# Antibody contacts on a Paenibacillus DUF3006 protein

The site on this DUF3006 domain-containing protein from Paenibacillus posed a mixed chemical problem. Acidic side chains, costly to bury without polar partners, lay beside aliphatic and aromatic ones, and an antibody Fv had to accommodate both.

Target sequence: MIRGVIELFECDIATIKVDDHTIEYPKHLLPIDAQVGDIVLIEGNKITLDKEATDAYKREADEAGRTEV

Starting Fv: VH: QVQLVQSGAELKKPGSSVKVSCKASGYTFTDYYMNWVKQAPGQGLEWIGRIRPRKDITHYNQDFKDKATLTVDKSTNTAYMELSSLRSEDTAVYYCARGFGFVLLDWGQGTLVTVSS VL: DIQMTQSPSTLSASVGDRVTITCKASENILILLSWYQQKPGKAPKLLIYGSFNLQTGVPSRFSGSGSGTDFTLTISSLQPDDFATYYCGQNYKGAFTFGQGTKVEVK

Co-folded model of the target and the binder:
Amino acid sequence: MIRGVIELFECDIATIKVDDHTIEYPKHLLPIDAQVGDIVLIEGNKITLDKEATDAYKREADEAGRTEV
Amino acid sequence: QVQLVQSGAELKKPGSSVKVSCKASGYTFTDYYMNWVKQAPGQGLEWIGRIRPRKDITHYNQDFKDKATLTVDKSTNTAYMELSSLRSEDTAVYYCARGFGFVLLDWGQGTLVTVSS
Amino acid sequence: DIQMTQSPSTLSASVGDRVTITCKASENILILLSWYQQKPGKAPKLLIYGSFNLQTGVPSRFSGSGSGTDFTLTISSLQPDDFATYYCGQNYKGAFTFGQGTKVEVK
Repeated sequence: MIRGVIELFECDIATIKVDDHTIEYPKHLLPIDAQVGDIVLIEGNKITLDKEATDAYKREADEAGRTEV
Repeated sequence: QVQLVQSGAELKKPGSSVKVSCKASGYTFTDYYMNWVKQAPGQGLEWIGRIRPRKDITHYNQDFKDKATLTVDKSTNTAYMELSSLRSEDTAVYYCARGFGFVLLDWGQGTLVTVSS
Repeated sequence: DIQMTQSPSTLSASVGDRVTITCKASENILILLSWYQQKPGKAPKLLIYGSFNLQTGVPSRFSGSGSGTDFTLTISSLQPDDFATYYCGQNYKGAFTFGQGTKVEVK
């Protein structure tokens, strides 16, 4: 199981950060409700959103008092 | 309709250089990578590198970083690949290919570069 | 770099045969593998992307499967137009690499 964060959508490309590199994934193969900042879980040919981890990640950023762009 | 039209065949001597062009049409040139791929006679495909025209960002195969230089001219929607210090093993067909993520969507017709003494 | 090992190198088949070509990655590339067809004197043509997604205009007799490191291209019933060389390719870590090709030729 591989965990990544959606960093950018551009045309039909999703840029996803995975560990120490990024991958470019077809946007239309992601869950239809995928958004920039979402954490995705990748296992085999299945990609799902990790809503719980996404919410936790956003909560930590807010508590740190940082503005991320 | 996407089209990638490459410059014509080149016959070169060892030690010289060559610049191959790839004129793009039918899509927004700055939205996609332009890739270059080598195919030596009777051989498979070997990726040379790619360039993102929007910011001139390049990524090279390490085997080609001292051989190939990728550039674009955004005003003419044209990508270029320059090969330096030509040797006989540089004899190949060179393709440009429009990239989309991990996919090479559209390919030019190829440019034969022949290096002979 | 991630190496792609393709097998077989050459495959002799008759029209109507089921053809299977395999491609193995040296490390996990998820489903981020594509298949290309090349006929003599022509540029490669994209067939399948994301391991199993058929490109527009490609006949449905072509299919792909696999994830991680092991991938398969299948032609369910070989046609005369399918005699060609097939390549797998990936760029999971930013550098494109291809298998060495599988030539499908008439038996």

All structures and effects on binding described here came from computational prediction, and none from laboratory measurement. HC and LC mark the binder's heavy and light chains, and numbering is sequential along each chain.

## The acidic strands and neighbouring hydrophobic patch

With HC p.Tyr33Phe, the modelled complex seemed about as tightly bound as the start. Either ring in this CDR-H1 position only grazed target Glu24, suggesting that the hydroxyl contributed little in this setting. The edit was not kept.

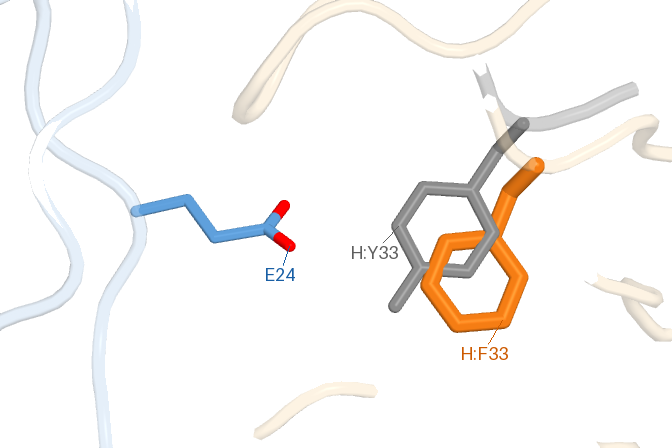
HC p.Tyr33Phe is shown beside target Glu24, with the old side chain gray, the new one orange and the target blue. Dashes in these pictures mark polar contacts in a single prediction; some don't hold up in repeat predictions, and the text doesn't count them.

In the starting binder, HC p.Asp31Leu, p.Tyr33Ser and p.Arg50Ile with LC p.Leu30Tyr sharply reduced predicted binding. HC Asp31 had rested on target Cys11, HC Arg50 had formed a salt bridge with target Glu24, and LC Leu30 had covered target Ile2 and Ile42. The mutant could not be placed reliably, so the removed charge pair was only one possible cause.

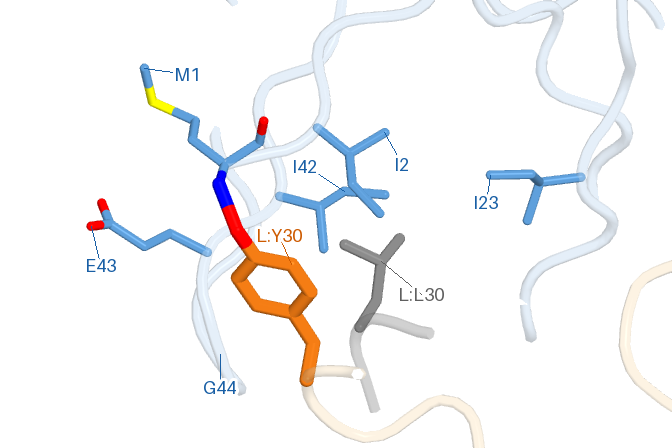
LC p.Leu30Tyr is shown with target Ile2, Ile23 and Ile42.

With HC p.Phe102Tyr and LC p.Leu30Ile, p.Asn53Ile and p.Lys93Arg, predicted binding improved. LC Ile30 in CDR-L1 kept target Ile2 and Ile42 and added Tyr25, while LC Ile53 offered target Leu29 a nonpolar partner. HC Tyr102 and LC Arg93 touched target Pro26 and His21, respectively, more lightly than their predecessors. Better hydrophobic packing was plausible, though no edit was isolated. This became the best design so far.

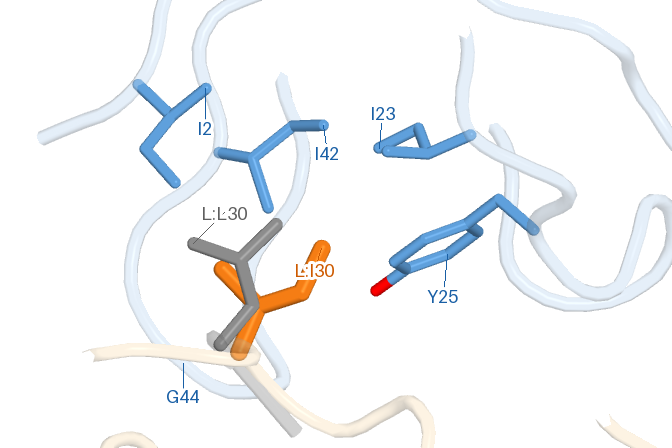
LC p.Leu30Ile is shown with target Ile2, Tyr25 and Ile42.

## CDR-H3 and the light-chain surface

With HC p.Gly101Val and LC p.Ile31Gly, p.Leu32Tyr and p.Phe52Tyr, the modelled complex seemed far more loosely bound. LC Ile31 and Leu32 had shared target Tyr25, LC Phe52 had met target Asn45, and HC Gly101 had skimmed target Glu24. Lost packing or added bulk may have spoiled the fit, but no dependable structure emerged to show which.

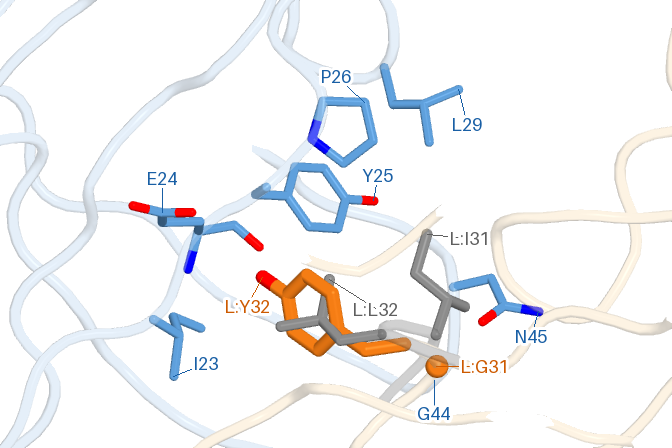
LC p.Leu32Tyr and p.Ile31Gly are shown with target Ile23, Tyr25 and Asn45.

HC p.Phe100Trp with LC p.Tyr49Val greatly reduced predicted binding. HC Phe100 in CDR-H3 had lain against target Ile13, while the framework residue LC Tyr49 had brushed target His28. The new arrangement was uncertain, leaving crowding by the indole as a guess.

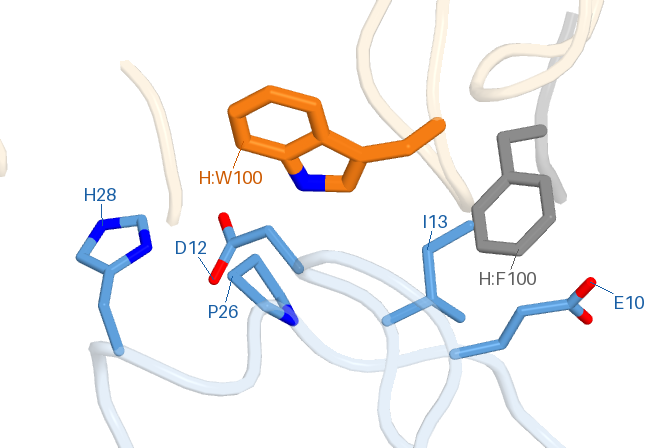
HC p.Phe100Trp is shown with target Asp12 and Ile13.

With HC p.Phe100Tyr and LC p.Ile30Trp, predicted binding weakened. The mutant had no well-defined placement. Tryptophan may have been too large for the space LC Ile30 occupied among target Ile2, Tyr25 and Ile42, although a new hydroxyl near target Ile13 could also have mattered.

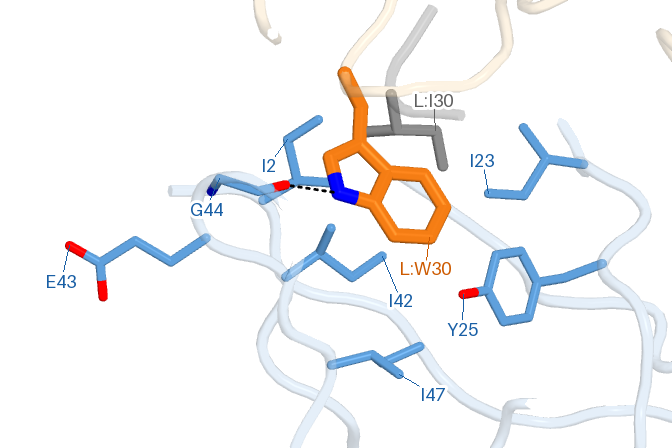
LC p.Ile30Trp is shown with target Ile2, Tyr25 and Ile42.

With HC p.Tyr102Val and LC p.Tyr92Leu, the computed complex seemed much looser. LC Tyr92 in CDR-L3 had spanned target Ile2, His21 and Ile23, whereas HC Tyr102 had only skirted target Glu24 and Pro26. Smaller aliphatic groups perhaps could not replace the rings, but the geometry was unresolved. The best design so far stood.

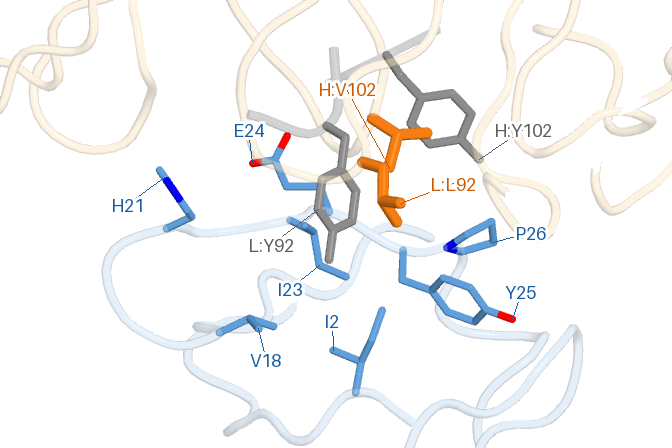
LC p.Tyr92Leu and HC p.Tyr102Val are shown with target His21, Ile23 and Pro26.

## Around target Glu10 and Thr22

In this binder, HC p.Lys55Tyr with LC p.Gly94Gln boosted predicted binding. Neither old residue had held a stable target contact. HC Tyr55 in CDR-H2 now hydrogen-bonded to target Glu10, and LC Gln94 hydrogen-bonded to target Thr22 while lying against Glu24. HC Phe100 also gained target Cys11. The added polar partners likely helped, and both edits were carried forward.

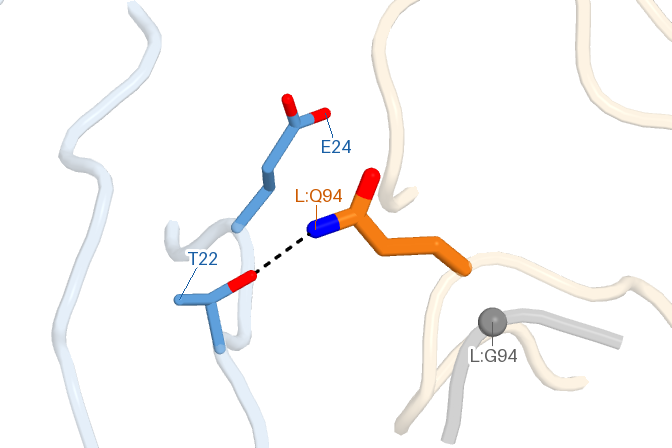
LC p.Gly94Gln is shown with target Thr22 and Glu24.

With HC p.Asp31Trp and p.Arg52Tyr, predicted binding weakened severely. The pair removed an arginine that had formed a salt bridge with target Glu10 and put a bulky ring at the position facing target Cys11. Either could have hurt, and no credible bound arrangement distinguished them.

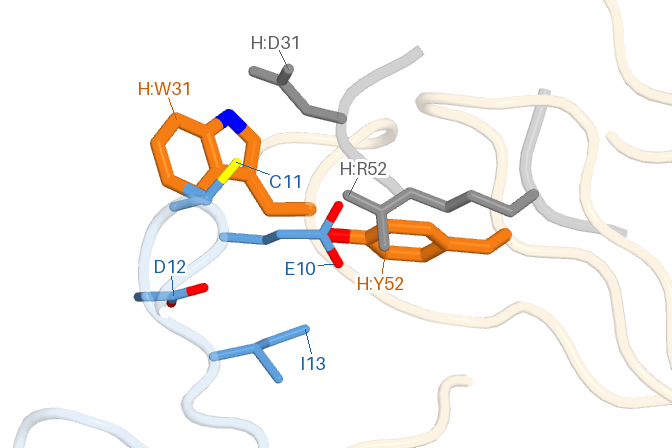
HC p.Arg52Tyr and p.Asp31Trp are shown with target Glu10 and Cys11.

## CDR-H3 at target Ile13

With HC p.Phe100Val, the modelled complex seemed more loosely bound. Phenylalanine had covered target Cys11, Asp12 and Ile13, but valine reached only Ile13. Hydrogen bonds from HC Tyr55 to target Glu10 and from HC Tyr102 to target Asp12 also disappeared, suggesting a disturbance beyond the edited site.

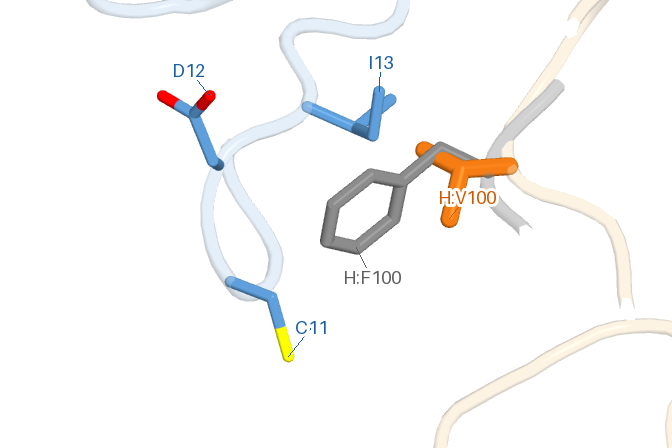
HC p.Phe100Val is shown with target Cys11, Asp12 and Ile13.

At the same position, HC p.Phe100Pro boosted predicted binding and was kept. Proline also reached only target Ile13, but HC Arg50 regained its salt bridge with target Glu24, which had lapsed since the start. Hydrogen bonds were lost between the HC Gly101 backbone and target Glu24, and between HC Tyr102 and the target Asp12 backbone. Since valine had made the same direct contact, proline's advantage may have come from constraining the loop.

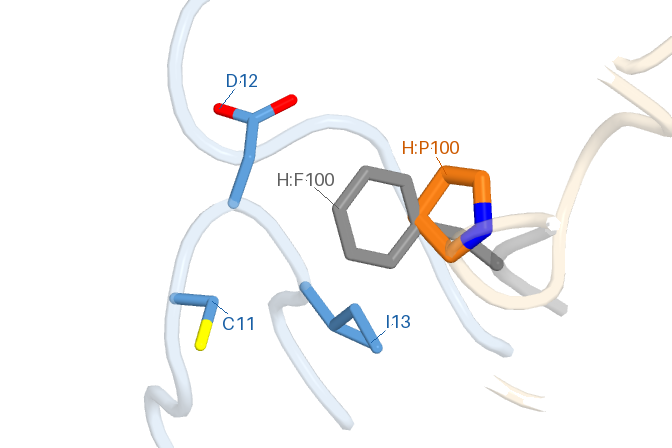
HC p.Phe100Pro is shown with target Cys11, Asp12 and Ile13.

With HC p.Pro100Ile and LC p.Ile30Gln, predicted binding weakened greatly. HC Ile100 touched target Glu10 as well as Ile13, but HC Tyr55 lost its hold on that glutamate. LC Gln30 kept target Ile2 and traded Tyr25 and Ile42 for a hydrogen bond to the target Gly44 backbone. The new contacts apparently did not repay those surrendered.

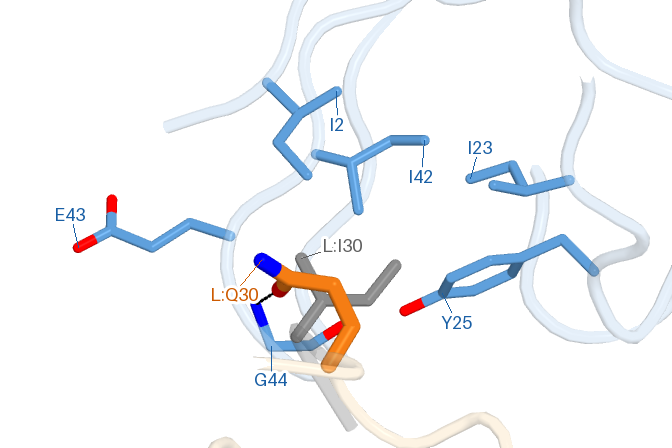
LC p.Ile30Gln is shown with target Ile2, Tyr25, Ile42 and Gly44.

## Target Asn45 and the strand from His21 to Pro26

With LC p.Phe52Leu, the modelled complex seemed about as tightly bound. Packing against target Asn45 dwindled to a glancing touch, suggesting that this CDR-L2 contact contributed little. Phenylalanine stayed.

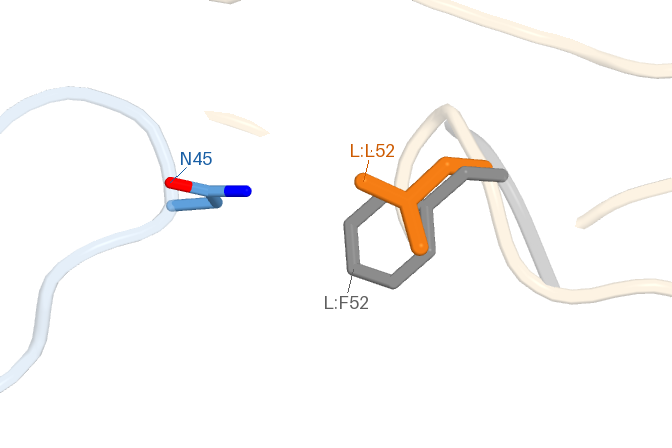
LC p.Phe52Leu is shown with target Asn45.

HC p.Arg50Ala with LC p.Tyr92Arg strongly reduced predicted binding. The edits removed both the salt bridge partner of target Glu24 and a ring that had covered target Ile2, His21 and Ile23 while hydrogen-bonding to the histidine. The mutant's position was uncertain, and the two effects could not be separated.

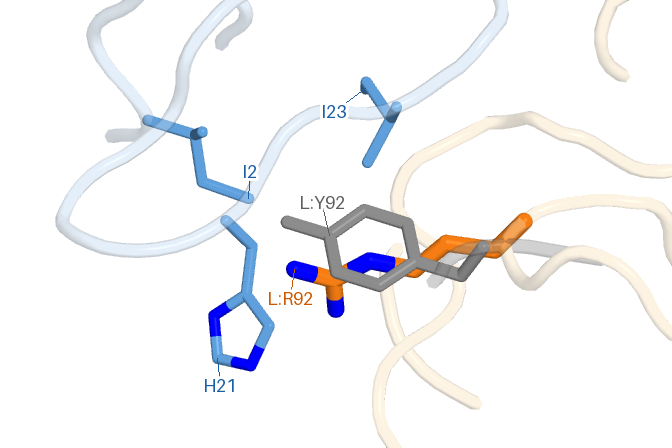
LC p.Tyr92Arg is shown with target Ile2, His21 and Ile23.

With LC p.Leu32Thr alone, predicted binding fell steeply. Leucine had pressed against target Tyr25, whereas the shorter, more polar threonine scarcely reached target Ile23. LC Ile30, Ile31 and Tyr92 also lost target Tyr25, Asn45 and Ile2, respectively. The leucine therefore appeared to seat the surrounding light-chain surface.

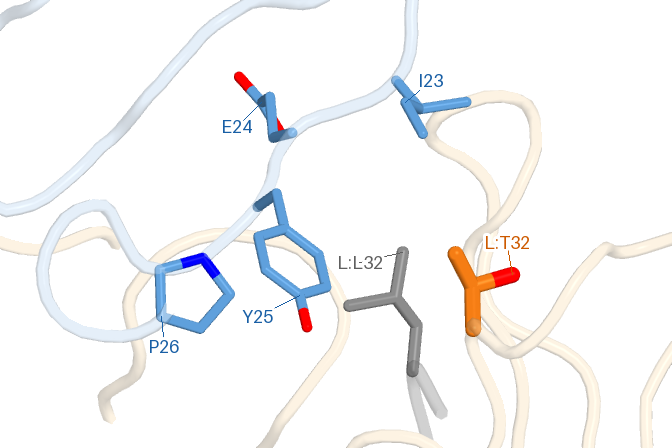
LC p.Leu32Thr is shown with target Ile23 and Tyr25.

With HC p.Arg54Lys and p.Gly101Ser, the computed complex seemed far more loosely bound. HC Lys54 preserved the salt bridge to target Glu10, and HC Ser101 gained a hydrogen bond to target Glu24. However, HC Tyr33 lost the packing and hydrogen bond it had by then formed with target Glu24, and HC Tyr102 came off target Tyr25. Serine may have displaced better contacts, although a cost from lysine was not excluded.

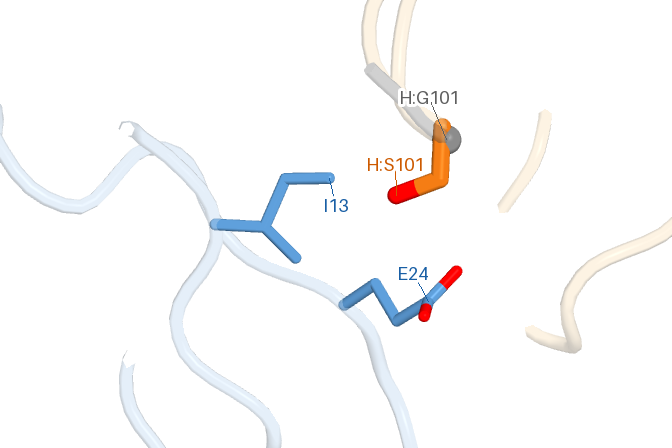
HC p.Gly101Ser is shown with target Ile13 and Glu24.

In this binder, HC p.Tyr33Phe with p.Val103Ser boosted predicted binding, and both were kept. HC Phe33 still lay against target Glu24, without the hydrogen bond, while HC position 103 made no lasting target contact before or after. HC Tyr102 regained its bond to the target Asp12 backbone, and LC Leu32 and Tyr49 picked up target Ile23 and Pro26, respectively. LC Tyr92 lost target Ile2 and a hydrogen bond to target His21. The phenylalanine had been neutral alone, hinting at an indirect effect of serine on CDR-H3, but that was in a different background.

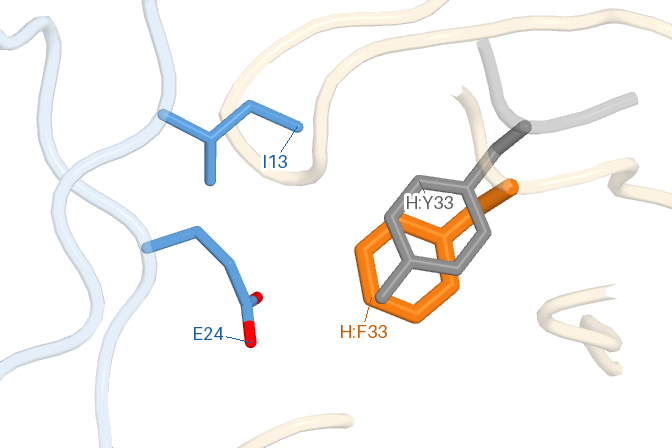
HC p.Tyr33Phe is shown with target Ile13 and Glu24.

With LC p.Phe52Leu and p.Tyr92Arg, predicted binding weakened. LC Leu52 lost the ring's contacts with target Leu29 and Asn45, and LC Arg92 only brushed target His21 and Ile23, where tyrosine had packed. LC Arg93 also lost a salt bridge to target Asp20, and LC Ile30 left target Tyr25. The leucine's earlier neutrality made arginine the likelier cause, without proving it.

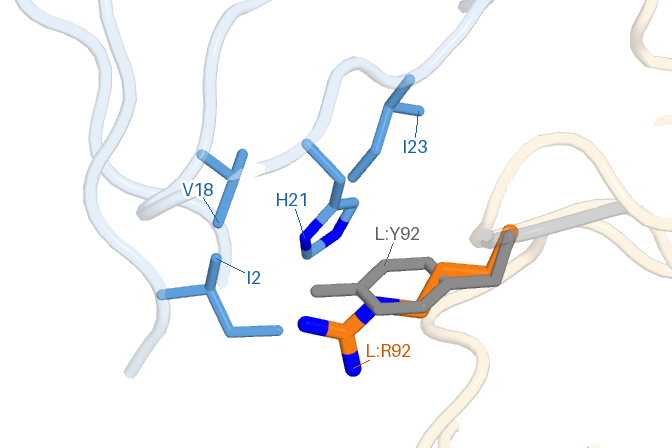
LC p.Tyr92Arg is shown with target Ile2, Val18, His21 and Ile23.

## The whole interface

The best design overall carried HC p.Tyr33Phe, p.Lys55Tyr, p.Phe100Pro, p.Phe102Tyr and p.Val103Ser, with LC p.Leu30Ile, p.Asn53Ile, p.Lys93Arg and p.Gly94Gln. It was predicted to bind far better than the start, with a confidently modelled interface.

Final Fv: VH: QVQLVQSGAELKKPGSSVKVSCKASGYTFTDYFMNWVKQAPGQGLEWIGRIRPRYDITHYNQDFKDKATLTVDKSTNTAYMELSSLRSEDTAVYYCARGPGYSLLDWGQGTLVTVSS VL: DIQMTQSPSTLSASVGDRVTITCKASENIIILLSWYQQKPGKAPKLLIYGSFILQTGVPSRFSGSGSGTDFTLTISSLQPDDFATYYCGQNYRQAFTFGQGTKVEVK

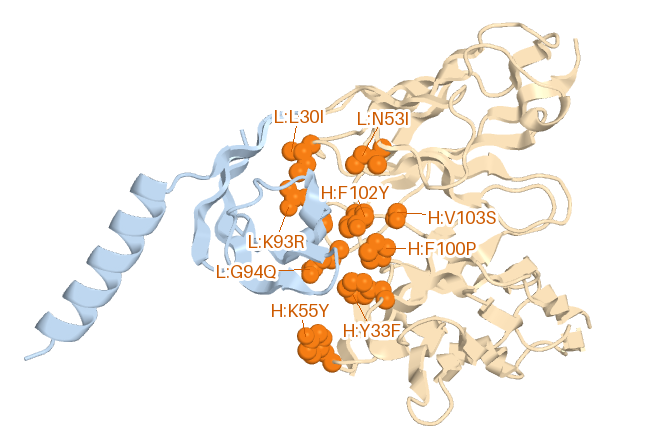
The final complex is shown with the target pale blue, the binder pale orange and side chains that differ from the start as orange spheres.

On the polar side, the predictions favored HC Arg50 against target Glu24, and HC Arg52, Arg54 and Tyr55 around target Glu10. They also favored designs with hydrogen-bonding side chains at HC 102 and LC 94, facing target Asp12 and Thr22, although these arrived in combined edits. In CDR-H3, proline did best at HC 100 beside target Ile13, with glycine retained at HC 101.

On the hydrophobic side, they favored aliphatic residues at LC 30 to 32 over target Ile2, Ile23, Tyr25 and Ile42, with the clearest evidence for LC Leu32, and tyrosine at LC 92 over target His21 and Ile23. They disfavored threonine at LC 32 and valine at HC 100. On the less certain evidence of combined edits, they also argued against replacing the CDR-H2 arginines, enlarging HC 101, removing the LC 92 ring, or putting bulky aromatic or polar groups at LC 30.